# A nanobody against a MarR family regulator

The target is a MarR family winged helix-turn-helix transcriptional regulator from Micrococcales: MPAPDVPVQLQLDNQLCFALYRASRAVIRSYGPVLDELGITYVQYLALLVLWQDAPLAVGAVGARLHLETSTLTPLLKRMEESGLVTRTRDPQDERRVLIDLTPQGWAMQDQARGVPEQVYSCFGLAPDEARRLHLTLTELADTLEGVTGAEDRPSAR

The starting binder is a 120-residue nanobody: QVQLVESGGGLVQPGGSLRLSCAASGFTFKYYFMSWVRQAPGEGFEWVSSISAVGKTRDGDSAKGRFTTSRDDAKNTLYLQMSNLQPEDTGVYYCATEAIYGVKSDEVSWGQGTQVTVSS

Structure prediction before any mutation:
Amino acid sequence: MPAPDVPVQLQLDNQLCFALYRASRAVIRSYGPVLDELGITYVQYLALLVLWQDAPLAVGAVGARLHLETSTLTPLLKRMEESGLVTRTRDPQDERRVLIDLTPQGWAMQDQARGVPEQVYSCFGLAPDEARRLHLTLTELADTLEGVTGAEDRPSAR
Amino acid sequence: QVQLVESGGGLVQPGGSLRLSCAASGFTFKYYFMSWVRQAPGEGFEWVSSISAVGKTRDGDSAKGRFTTSRDDAKNTLYLQMSNLQPEDTGVYYCATEAIYGVKSDEVSWGQGTQVTVSS
């Protein structure tokens, strides 16, 4: 409940950005029970989604797909290697690059993960059209903000 | 194979009640958004109601105040409790699943329907 003299635009319940932040955390937490059974974290799951499509990949290419920096990915991928899900090998064509590939255990995880989206999305209570529209809106928002990185002119000043 | 089998239709007098059931198999029922759709004689399909996997219902205009949608995930069964039925409620009632967004691009699966007839 806002204090009587707080401007409407400074009240928490009117903050679009807080709604996004809160929803993002809630979504990631909803993966917890499902992914714990697989022994992986949410970000490891995202990395696997990329690798199942396109492995082997350089670390930088994984980062481009996930919109994550190499400094964030390196400890993540090292932990995945320690868990037996991926291999990290020096690229024979360019020794400065590290290639990430799936192990047989990493590939087998794909079959175990087939039910993850079904189980998680069912908890959202959204109709398919609502989920589709939300996905498109969030993607457009992210693309817009990433396209203006490094500029001070921001649509969000509205 | 997804299979949806509706039952519980029949002939009732105006003001009467019916409970429709839809037995589901071939998929993990508890994860799916489920709907009731009807088709009156000589007309197109009309959305009646829907229920999410978490039990949140949405009702079409024709259903408000008279029909209650529920589900029993242990029995893989969708229900439509209809009350105060009127002749305009006559039609074939279908149970449908909706694809979960992003899981499968398949269209809605439908049952064979059950006939509801409301007449004196």

The site runs from target Arg114 to around His135, across helical segments and the Gly125–Ala127 loop between them. Numbering is sequential along each chain, not by an antibody scheme; every residue named here from 114 upward is the target's, and all lower ones are the binder's. However plausible they look, the structures and binding effects are computed, not measured. Each step modifies the incumbent, the best design so far.

## CDR1 and CDR3 on the helices

Q: Binder Tyr31 packs on target Glu118, Gln119 and Ser122. Tyr101 lies against Ala131, Arg132 and His135, hydrogen-bonding to the last, while Asp106 has no steady contact. Does predicted binding rise after Y31F+Y101V+D106G?

A: Yes, it rises, and this becomes the incumbent. Phe31 keeps its partners, Val101 loses steady contact and Gly106 grazes Arg132. Elsewhere in CDR3, Glu98 gains a salt bridge to Arg132, Ile100 trades Glu118 for Pro128, and Val103 reaches His135. The loop's rearrangement may explain the gain, but no single substitution can be credited.

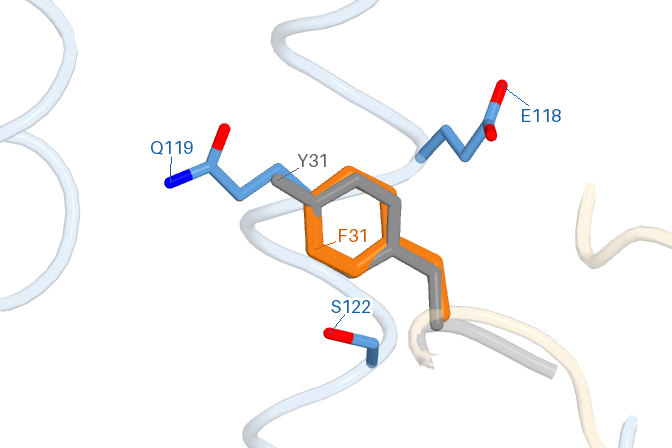
Y31F beside target Glu118, Gln119 and Ser122, with the old side chain gray, the new one orange and target residues blue. In every panel, a dashed line is a polar contact in that particular model; the text goes by what most predictions agree on, which may be fewer bonds.

## The target's connecting loop

Q: Phe33 rests on target Leu126, Ala127 and Pro128, and Lys56 brushes Gly125. Arg58 hydrogen-bonds to the Gly125 backbone and pairs with Glu130. Is the binder predicted to attach better after F33L+K56R+R58V?

A: No, far less well, and no reliable pose emerges. Losing both an aromatic ring and a charged anchor plausibly loosens the hold on this loop.

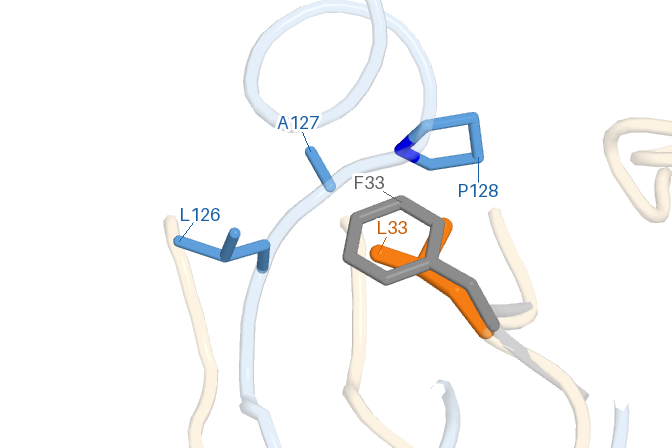
F33L, laid onto the earlier pose, near target Leu126, Ala127 and Pro128.

Q: Thr28 skims target Glu118, Phe33 covers Leu126 to Pro128, and Ser52 sits against Gly125. True or false: T28A+F33D+S52R changes predicted binding very little.

A: False; it deteriorates sharply, with no dependable placement. Aspartate puts charge against a nonpolar patch, and arginine may be too large beside Gly125.

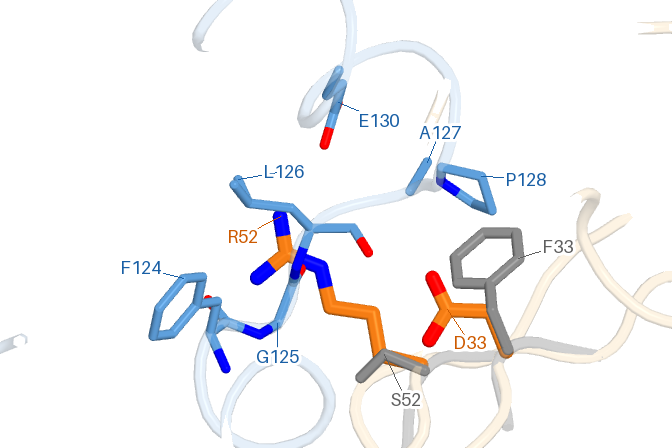
F33D+S52R, laid onto the earlier pose, along target Phe124 to Pro128 and Glu130.

## The helix around Ser122 and its surroundings

Q: Phe31 lies across target Glu118, Gln119 and Ser122. Is the F31I variant a tighter or a looser binder in the prediction?

A: Looser. Ile31 retains Glu118 and Ser122 but misses Gln119. A branched side chain probably covers this surface less well than a flat ring.

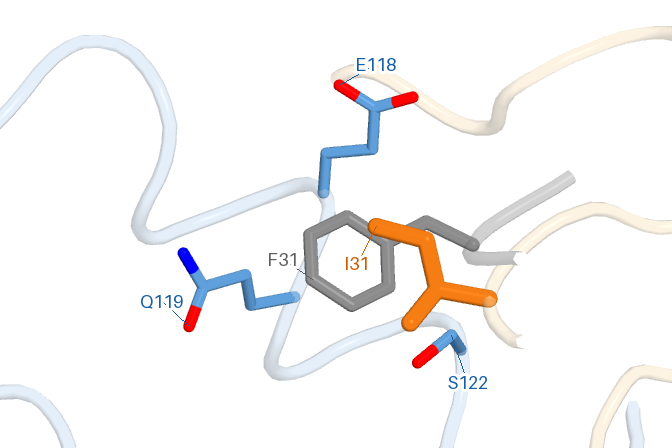
F31I beside target Glu118, Gln119 and Ser122.

Q: Phe31 sits on that same helix, Phe33 on the target loop, and Lys104 just reaches Arg132. Does F31K+F33Y+K104I cost any predicted binding?

A: Yes, a great deal, and the pose is uncertain. Lysine removes the ring at 31, and tyrosine adds a hydroxyl that the nonpolar patch may not accommodate.

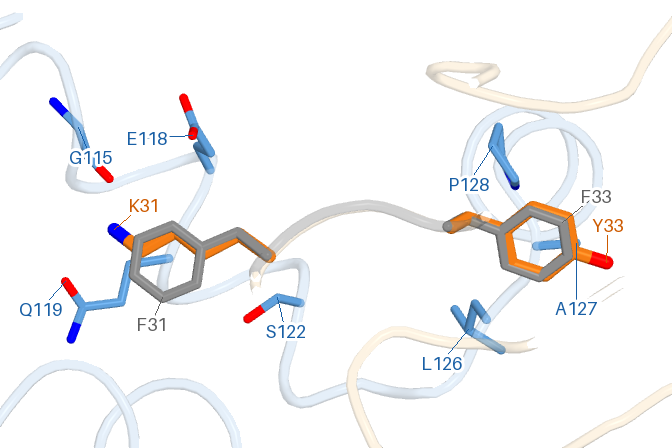
F31K+F33Y, laid onto the earlier pose, near target Glu118, Gln119, Ser122 and Leu126 to Pro128.

Q: Val54 touches target Cys123, and Arg58 holds Gly125 and Glu130. Val103 packs on His135 and Leu136, with a backbone hydrogen bond to His135. Does computed binding rise after V54W+R58I+V103L?

A: No, it falls steeply, leaving no trustworthy pose. Isoleucine cannot reproduce arginine's polar bonds, and the larger residues at 54 and 103 may crowd the interface.

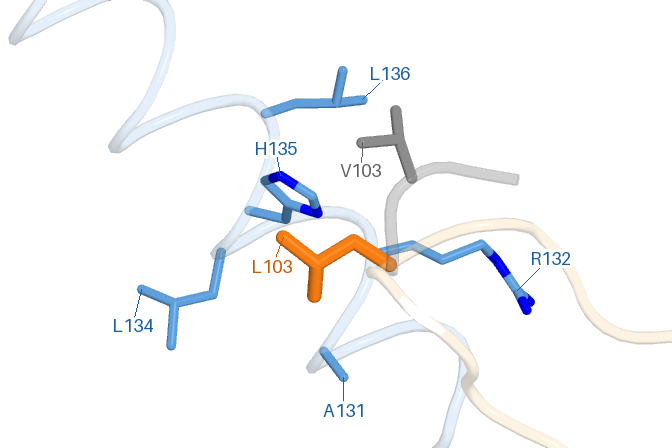
V103L, laid onto the earlier pose, near target Arg132, His135 and Leu136.

Q: With Phe31 packed against target Glu118, Gln119 and Ser122, would F31M be expected to attach better?

A: No, much less well, and the model finds no convincing placement. Methionine is hydrophobic but flexible, which suggests that shape matters here as well as greasiness.

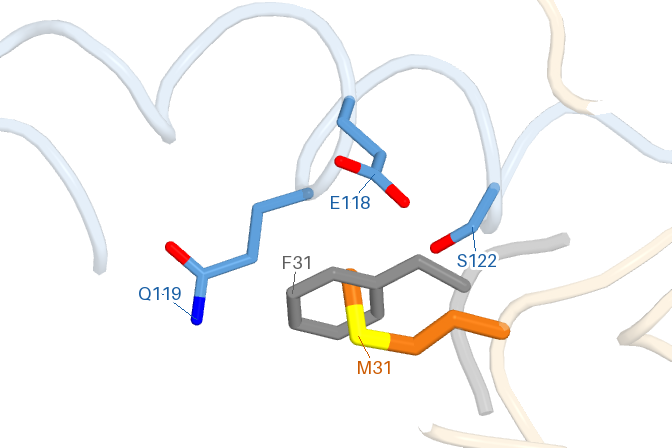
F31M beside target Glu118, Gln119 and Ser122.

Q: Phe31 contacts the helix, Arg58 links Gly125 and Glu130, and Ser105 grazes Arg132. True or false: F31T+R58K+S105L leaves predicted binding nearly unchanged.

A: False; it drops heavily and the pose is unresolved. Threonine offers little packing surface, while lysine keeps arginine's charge without its forked hydrogen-bonding group. Either could contribute.

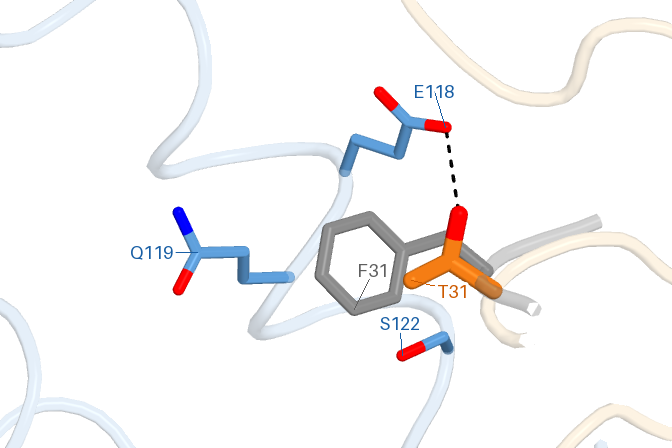
F31T beside target Glu118, Gln119 and Ser122.

## From Cys123 to Glu130

Q: Phe33 packs on target Leu126 to Pro128, while Ala99 lightly touches Pro128 and Ser105 brushes Arg132. Is F33P+A99Q+S105G modelled as tighter or looser?

A: Far looser, with no settled pose. Proline removes the aromatic surface and may distort the binder's backbone, though the other substitutions could share the blame.

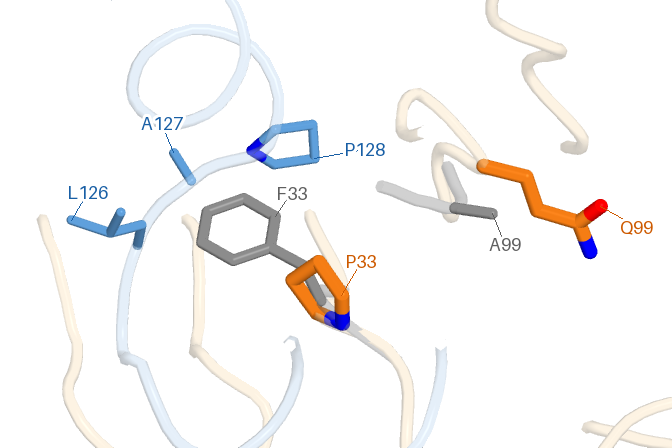
F33P+A99Q, laid onto the earlier pose, near target Leu126, Ala127 and Pro128.

Q: Val54 packs against target Cys123. Does V54G cost anything in predicted binding?

A: Yes, binding weakens, and the placement becomes doubtful. Glycine removes a small hydrophobic contact and may make CDR2 floppier.

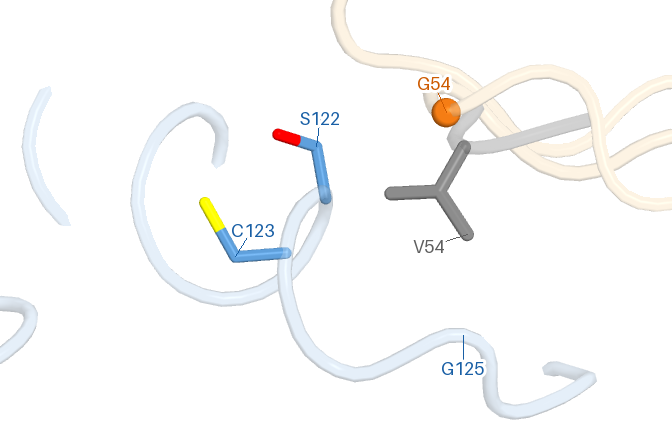
V54G near target Ser122, Cys123 and Gly125.

Q: Tyr32 rests on target Glu118, Arg58 bonds to Gly125 and Glu130, and Ala99 skims Pro128. Does predicted binding rise after Y32P+R58K+A99F?

A: No, it falls a long way, without a credible pose. Proline could bend CDR1, phenylalanine could crowd position 99, and lysine may not bridge both of arginine's partners.

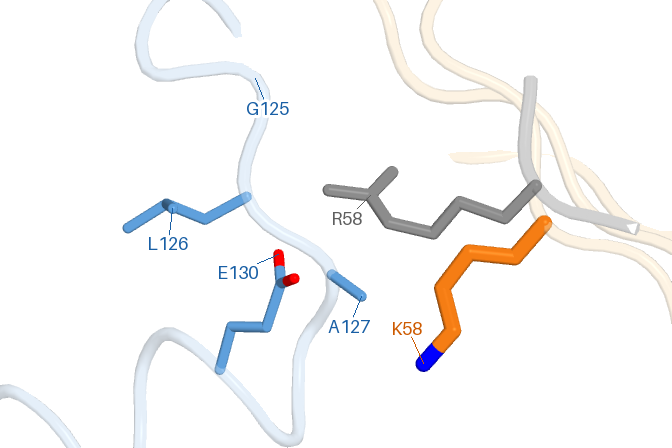
R58K near target Gly125, Leu126, Ala127 and Glu130.

## CDR1 at Glu118

Q: Phe31 spans target Glu118, Gln119 and Ser122. Is the binder expected to attach better after F31L?

A: No, less well. Leu31 touches the same residues, and Arg58 even adds packing on Leu126, so the contacts alone do not explain the loss. As with isoleucine and methionine, the missing ring is a plausible cause.

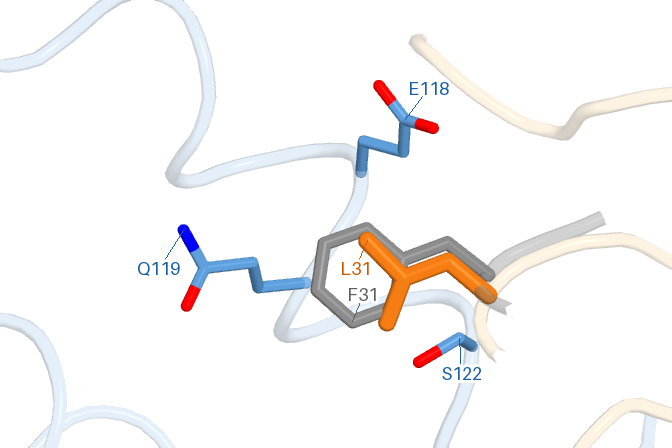
F31L beside target Glu118, Gln119 and Ser122.

Q: Tyr32 packs on target Glu118. True or false: Y32R makes very little difference to computed binding.

A: False; it improves, and Y32R joins the incumbent. Arg32 forms a salt bridge with Glu118. This substitution stands alone, so the gain is its own, probably because a positive charge suits the carboxylate better than a neutral ring does.

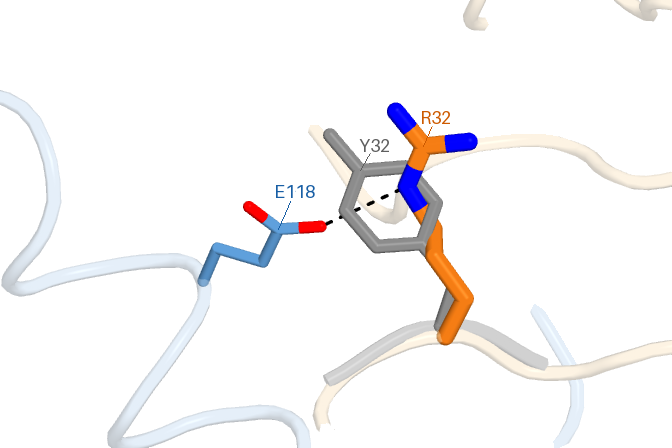
Y32R beside target Glu118.

## CDR3 and its neighbours

Q: Ala99 and Val101 have no steady contacts in the incumbent, while Val103 engages target His135 and Leu136. Is A99S+V101Y+V103E predicted to bind more tightly or more loosely?

A: More tightly, and all of these substitutions carry forward. Glu103 forms a salt bridge with Arg114. The restored Tyr101 packs on Pro117 and Tyr121, rather than its original partners around His135. Ser99 makes no steady contact, and Ile100 exchanges Ala131 for Arg132. The charge pair and aromatic packing probably help, though their shares cannot be separated.

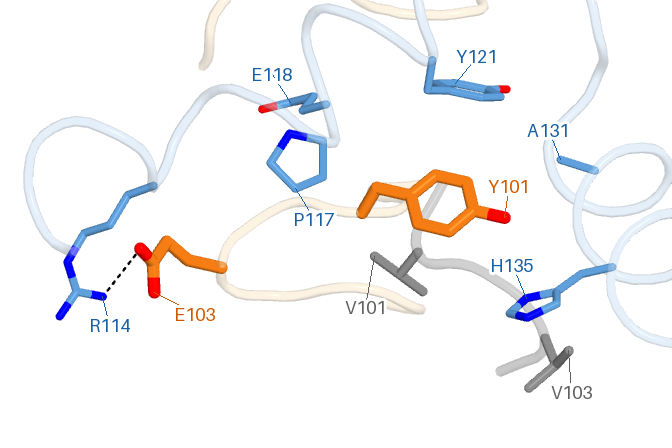
V101Y+V103E, with the old binder laid onto the new pose, near target Arg114, Pro117, Tyr121 and His135.

Q: Arg32 pairs with target Glu118, Arg58 holds Gly125 and Glu130, and Ile100 packs on Tyr121, Pro128 and Arg132. Does R32S+R58V+I100V cost any predicted binding?

A: Yes, binding declines. Neither Ser32 nor Val58 keeps a steady contact, and the shorter Val100 misses Arg132. Lost salt bridges and thinner packing are the likely causes.

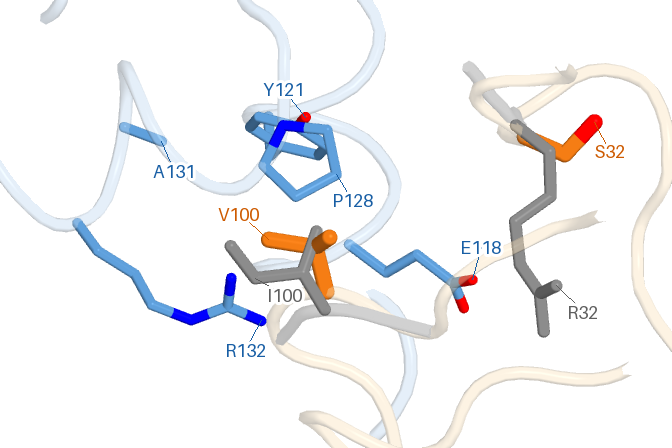
R32S+I100V near target Glu118, Tyr121, Pro128 and Arg132.

Q: Ser52 lies against target Gly125, Ile100 against Tyr121, Pro128 and Arg132, and Gly102 grazes Glu118. Does modelled binding rise after S52N+I100T+G102S?

A: No, it falls sharply. Asn52 and Ser102 keep their predecessors' contacts, but Thr100 retains only Pro128. That points toward lost hydrophobic packing at 100, without isolating it.

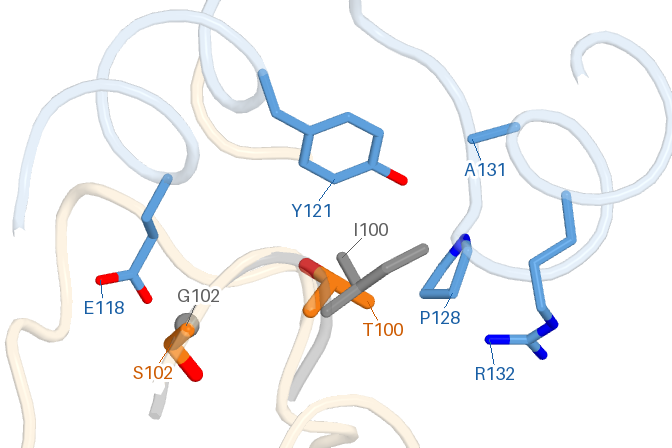
I100T+G102S near target Glu118, Tyr121, Pro128 and Arg132.

Q: Phe31 covers target Glu118, Gln119 and Ser122, Ser52 meets Gly125, and Ile100 sits among Tyr121, Pro128 and Arg132. Is the binder predicted to attach better after F31S+S52H+I100Q?

A: No, far less well, and no pose can be trusted. Polar side chains replace hydrophobic packing at 31 and 100, and histidine may be too bulky at 52.

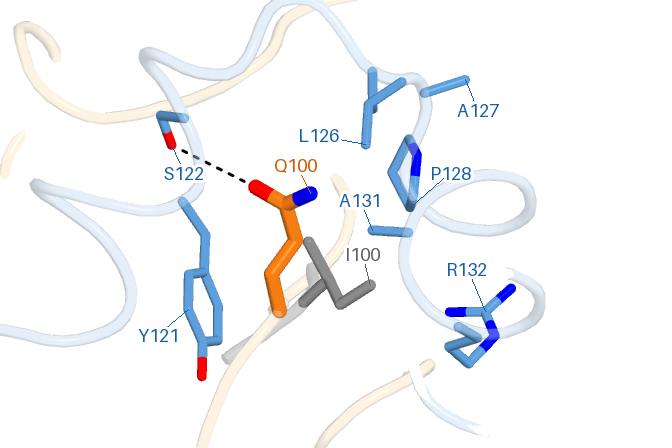
I100Q, laid onto the earlier pose, near target Tyr121, Pro128 and Arg132.

## The interface as a whole

The best design carries Y31F+Y32R+A99S+V103E+D106G relative to the start, with tyrosine back at 101. It is predicted to bind far better than the starting nanobody, with a well-defined interface: QVQLVESGGGLVQPGGSLRLSCAASGFTFKFRFMSWVRQAPGEGFEWVSSISAVGKTRDGDSAKGRFTTSRDDAKNTLYLQMSNLQPEDTGVYYCATESIYGEKSGEVSWGQGTQVTVSS

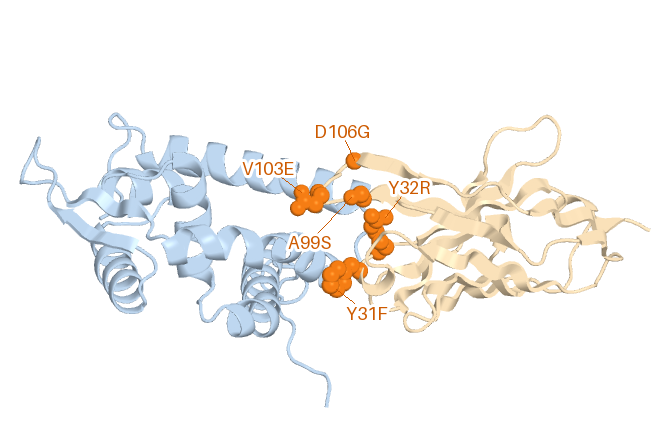
The final complex, with the target pale blue, the binder pale orange and side chains that differ from the start as orange spheres.

The predictions favor aromatic and hydrophobic packing supported by complementary charges. Binder Phe31 suits the target helix at Glu118, Gln119 and Ser122, Phe33 covers Leu126 to Pro128, and Val54 meets Cys123. Ile100 fits among Tyr121, Pro128 and Arg132, with Tyr101 on Pro117 and Tyr121. Small Ser52 and Ala53 lie close to Gly125 and Ser122, respectively. The favored charge pairs are binder Arg32 with target Glu118, Arg58 with Glu130, Glu98 with Arg132, and Glu103 with Arg114.

Single substitutions give the clearest guidance: the predictions favor arginine over tyrosine at 32, and disfavor aliphatic replacements for Phe31 or glycine at 54. They also argue against replacing Phe33 or Arg58, enlarging Ser52, and making Ile100 smaller or polar, although those changes appear only in combinations.